Designing a minibinder against a thioredoxin family protein

Our target was a thioredoxin family protein from Cytophagales, possibly just one domain of it. Its sequence was: MKKASATQPNTALRSAQSAVLLIFFMPANLNTHPHRALLTALAESIQAQFGSHLRVLQIDEVENPDVMSSFGITETPTFVLVKQGVELWRQVGICTEKVLVSLIRQHLTDNK

The site spanned strand residues such as Leu22, Arg55 and Leu57, helical residues such as Asp66, Ser70 and Phe71, and loop residues such as Gln17, Asn64, Gln84 and Gly85.

We began with this 69-residue minibinder: MEKILLERLKYRNYEIEIYEDPDEDYAIVEIFPIKKDGSREDVLIRFRIKRSNSVEGGKSFIDIYEKVQ

All structures and binding outcomes here were computed, not measured. Each design was compared with its parent, the best sequence up to that point. The first parent could not be placed on the target with confidence.

We looked first at I49K/Y65R, which was predicted to reduce binding. Positive charges replaced hydrophobic side chains in the binder's fourth strand and its helix. Neither design had a reliable pose, so contacts could not explain the loss.

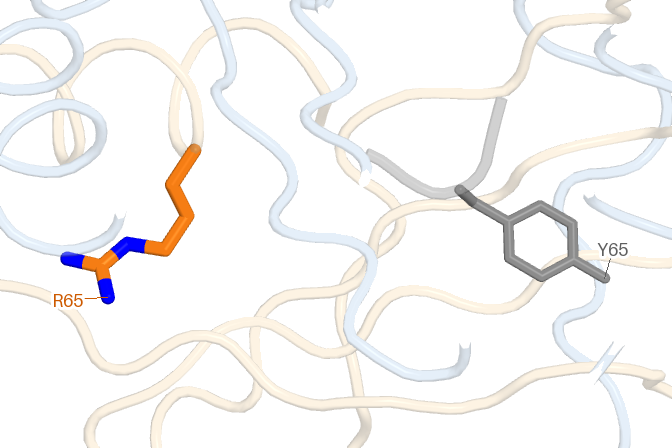
Y65R, with the old binder laid onto the new pose and no target residue near enough to draw; close-ups show old side chains in gray, new ones in orange and target residues in blue. Here and below, any dashes link polar atoms that lie close in one sampled model; some don't hold up in repeat predictions, and the text doesn't count them.

For E41Q, predicted binding held about steady. Removing this negative charge from a binder loop left the pose unresolved.

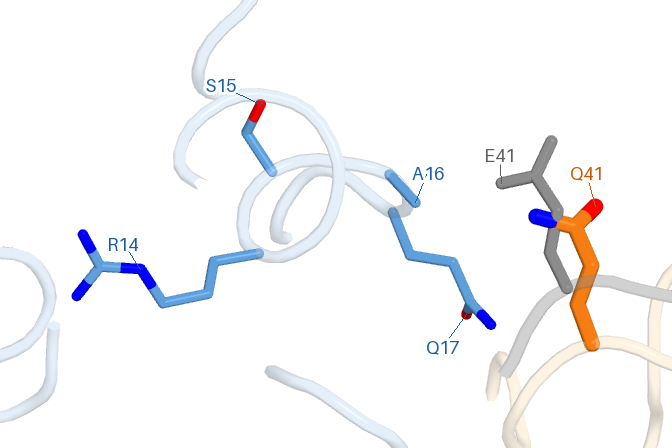
E41Q beside target Arg14, Ser15, Ala16 and Gln17.

The I45L design was expected to bind less tightly than the parent. There were no dependable contacts to compare, but leucine merely moves isoleucine's branch point, so shape or strand preference may have mattered in this fourth-strand position.

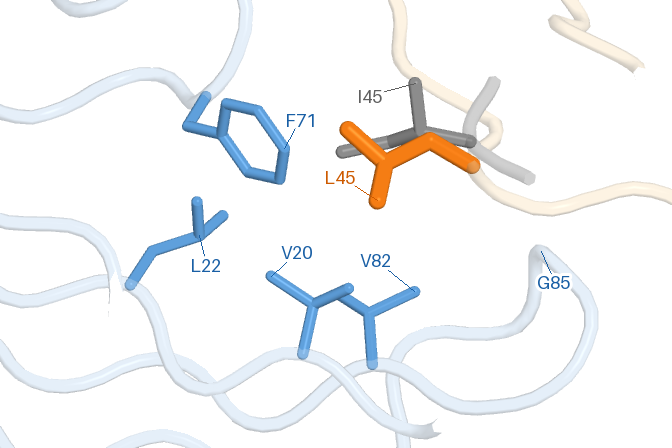
I45L with target Val20, Leu22, Phe71, Val82 and Gly85.

Between the parent and Y65S, the better predicted binder was the parent. Both placements were uncertain, though a second setback on removing this helical tyrosine suggested that its ring was useful.

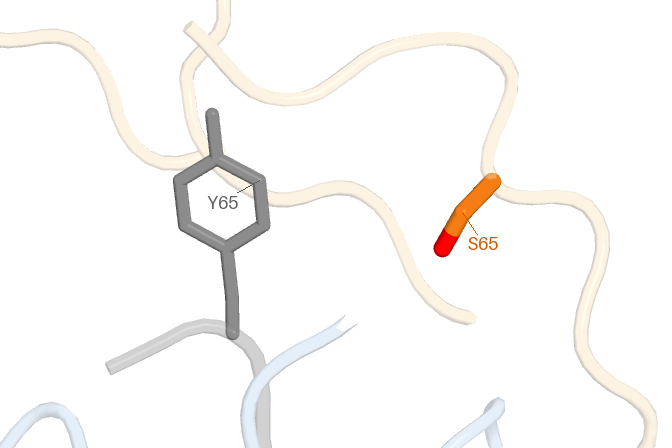
Y65S, with the old binder laid onto the new pose and no target residue in range.

Predicted affinity after V68I stood roughly level with the parent's. An extra methylene near the end of the helix brought no clear binding mode.

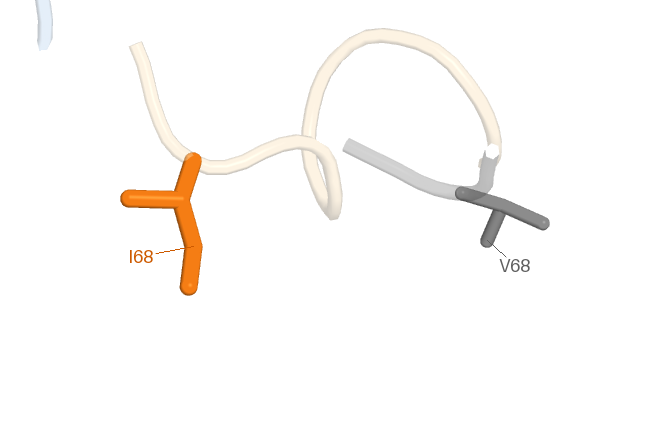
V68I, with the old binder superposed on the new pose and no target residue nearby.

Judged against the parent, I45V/K67F had a looser modelled hold. It shortened the strand isoleucine and made a helical lysine aromatic. With the pose still unsettled, neither substitution could be singled out.

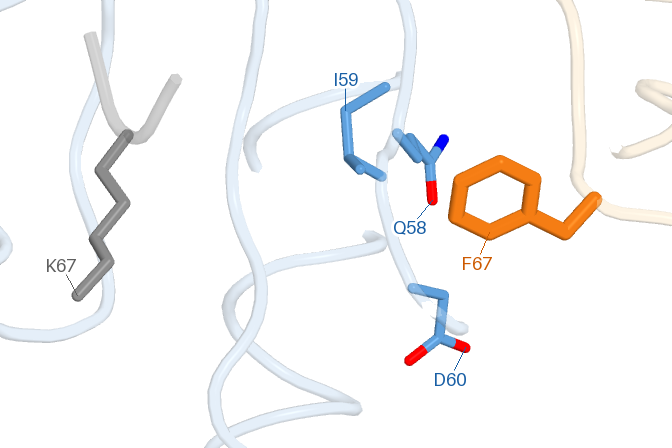
K67F near target Gln58, Ile59 and Asp60, with the old binder laid onto the new pose.

We tried R48K, and the prediction was essentially no change. The fourth strand kept its positive charge, and the binder still lacked a convincing placement.

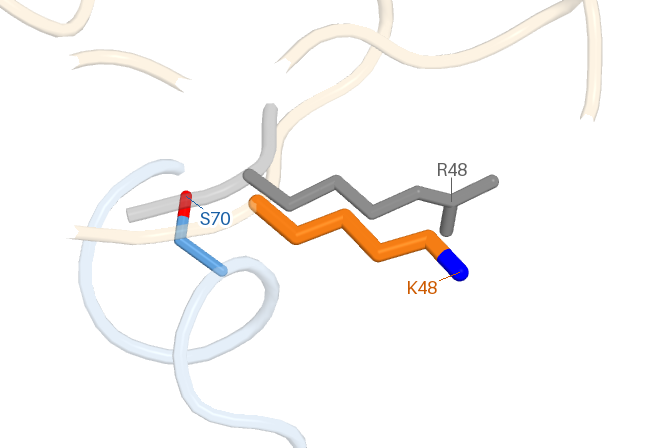
R48K beside target Ser70.

For V43M, computed binding was also about the same. A longer, more flexible side chain in the loop before that strand established no reliable contact.

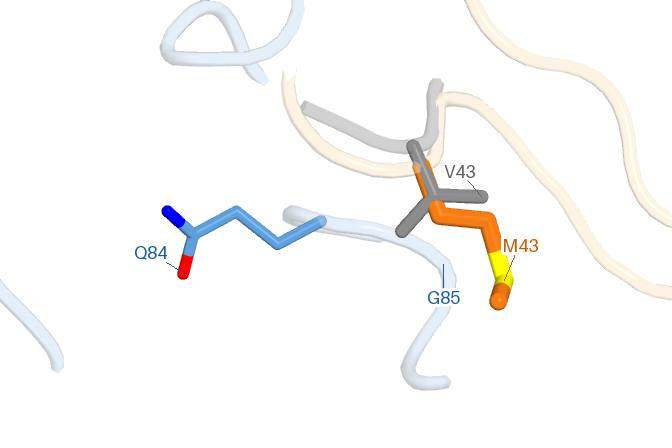
V43M with target Gln84 and Gly85.

F47T was expected to bind less tightly than the parent. Threonine suits a strand but offers much less nonpolar surface than phenylalanine. That was a possible cost, though no trustworthy pose supported it.

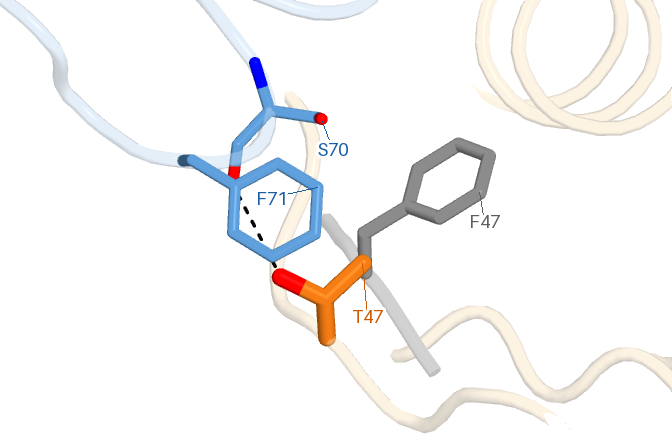
F47T with target Ser70 and Phe71.

Between the parent and R48Y/I49A, the prediction favored neither. The strand traded a charge for a ring and lost bulk next door, and its position remained uncertain. The effects could have been small or could have cancelled.

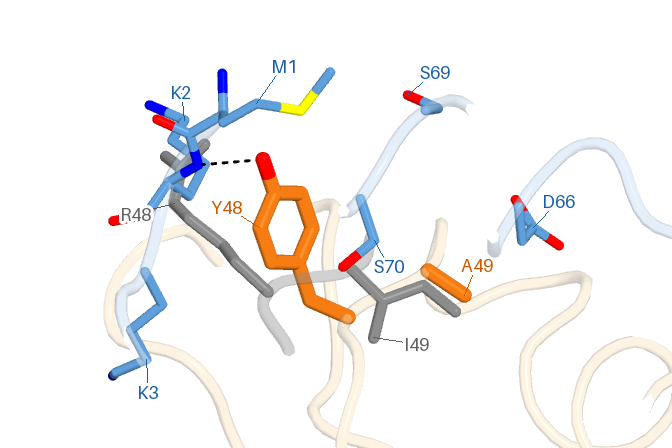
R48Y/I49A with target Met1, Lys2, Lys3, Asp66, Ser69 and Ser70.

Computed affinity after N13E/E41N stayed about level with the parent's. Of these two loop residues, Asn41 now rested against target Ala16, while Glu13 made no consistent contact. A contact had appeared without a predicted benefit, and the starting sequence remained the parent.

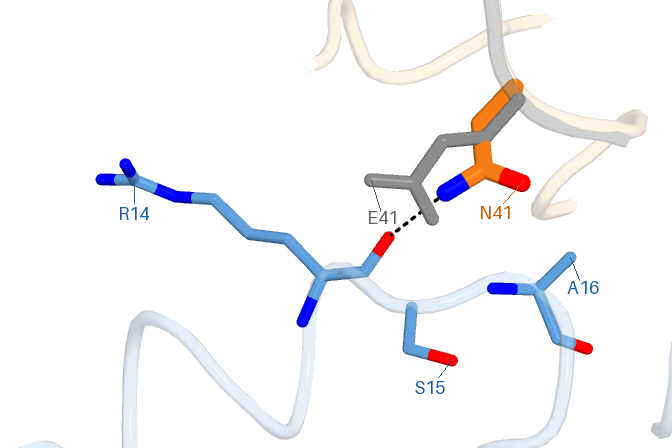
E41N beside target Arg14, Ser15 and Ala16.

Against that parent, R46M/F47L had a far firmer predicted hold. The fourth strand, previously unplaced, now lay on the target, with Met46 against Gly85 and Leu47 against Ser70 and Phe71. Its unchanged Ile45 also met Phe71.

Glycine has no side chain, so it leaves backbone exposed that a flexible, uncharged methionine might cover more comfortably than arginine. Leucine may have fitted beside the target's ring better than phenylalanine while keeping the nonpolar surface that threonine lacked. Neither substitution was tested alone, so the credit belonged to the pair. This design became the parent.

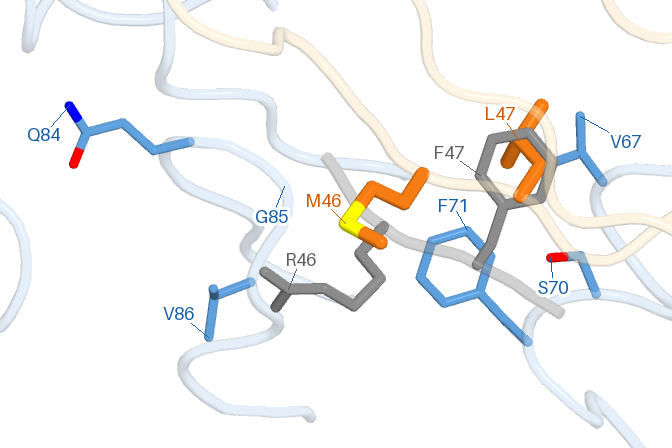
R46M/F47L with target Val67, Ser70, Phe71, Gln84, Gly85 and Val86.

We then looked at I45Y/L47N, which was predicted to reduce binding sharply. In the parent, both positions had touched target Phe71, and Leu47 also touched Ser70. Now the pose itself became unreliable. Tyrosine may have been too bulky, and asparagine, though close to leucine in size, may have been too polar to sit against an aromatic ring. Either or both could have been responsible.

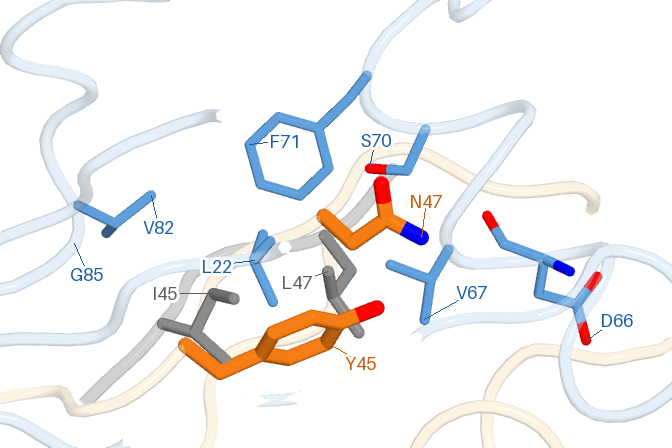
I45Y/L47N laid onto the parent's pose, with target Leu22, Asp66, Val67, Ser70, Phe71, Val82 and Gly85.

For V68S, predicted binding was higher. Val68, near the end of the binder's helix, had made no lasting contact. Ser68 both nestled against target Arg55 and hydrogen-bonded to it, as a hydroxyl can and valine's side chain cannot. Binder Gln69 also came to rest on Arg55, while binder Ser60 lost its hydrogen bond to target Asn64. The exchange was apparently worthwhile, and V68S was carried forward.

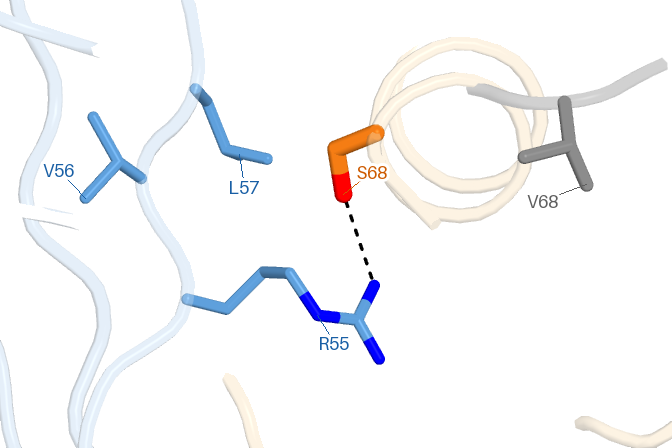
V68S with target Arg55, Val56 and Leu57, the old binder laid onto the new pose.

S68M was expected to bind less tightly than this new parent. The hydrogen bond and packing with target Arg55 disappeared, and methionine found no stable partner. Together with valine and the earlier isoleucine, tried before the binder had a clear pose, this suggested that nonpolar bulk offered little here. Ser68 stayed.

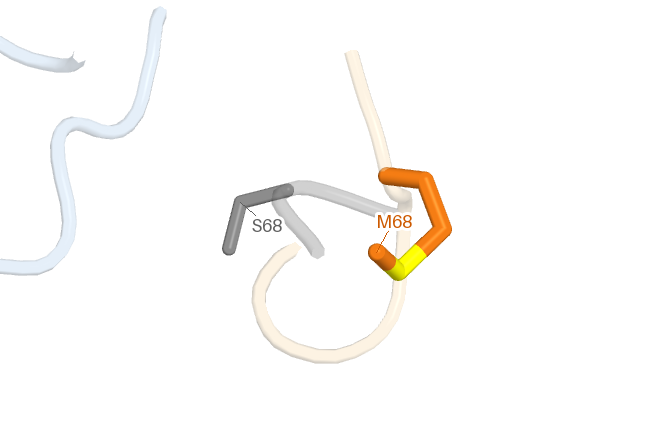
S68M, with the old binder laid onto the new pose and no target residue close enough to show.

Between the parent and I64L, the better predicted binder was the new design. In the binder's helix, Ile64 had touched target Leu57, Ile59 and Asn64. Leu64 kept Leu57 and Asn64 but gave up Ile59, so the contacts alone did not explain the gain. Leucine generally suits helices better than isoleucine, and may have steadied this one. The substitution was kept.

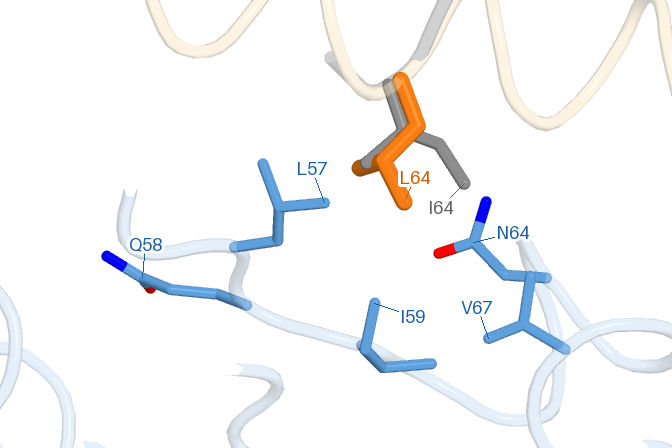
I64L with target Leu57, Gln58, Ile59, Asn64 and Val67.

The best design overall was therefore R46M/F47L/I64L/V68S, with a confidently modelled interface and far better predicted binding than the start. Its sequence was: MEKILLERLKYRNYEIEIYEDPDEDYAIVEIFPIKKDGSREDVLIMLRIKRSNSVEGGKSFIDLYEKSQ

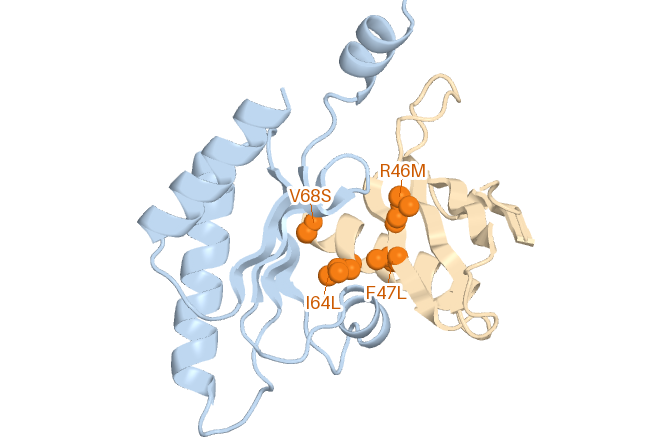
The final complex, with the target in pale blue, the binder in pale orange and side chains that differ from the start as orange spheres.

So what did this target want? The predictions favored, first, a binder strand with uncharged, largely aliphatic side chains: Ile45 on target Leu22 and Phe71, Met46 over Gly85, and Leu47 on Ser70 and Phe71. Around that core, the backbone of binder Arg48 hydrogen-bonded to target Ser70, while binder Ile49 packed against target Asp66 and binder Asn53 hydrogen-bonded to it. In the preceding loop, binder Asp42 hydrogen-bonded to target Gln17 and Gln84, and binder Val43 leaned on Gln84. These surrounding contacts were features of the final model rather than demonstrated requirements.

Second, the predictions favored a helix that covered target Leu57 with hydrophobic side chains, namely Phe61, Leu64 and Tyr65, and then met target Arg55 with polar groups. Tyr65 packed against that arginine and made a backbone hydrogen bond to it, the small Ser68 added its own hydrogen bond, and Gln69 lay alongside.

They argued against replacing the binder's Ile45, even with leucine, against small polar residues at 47, against losing the ring at 65, and against nonpolar bulk at 68. Some of those warnings came from paired substitutions or from designs with uncertain poses, and deserved corresponding caution.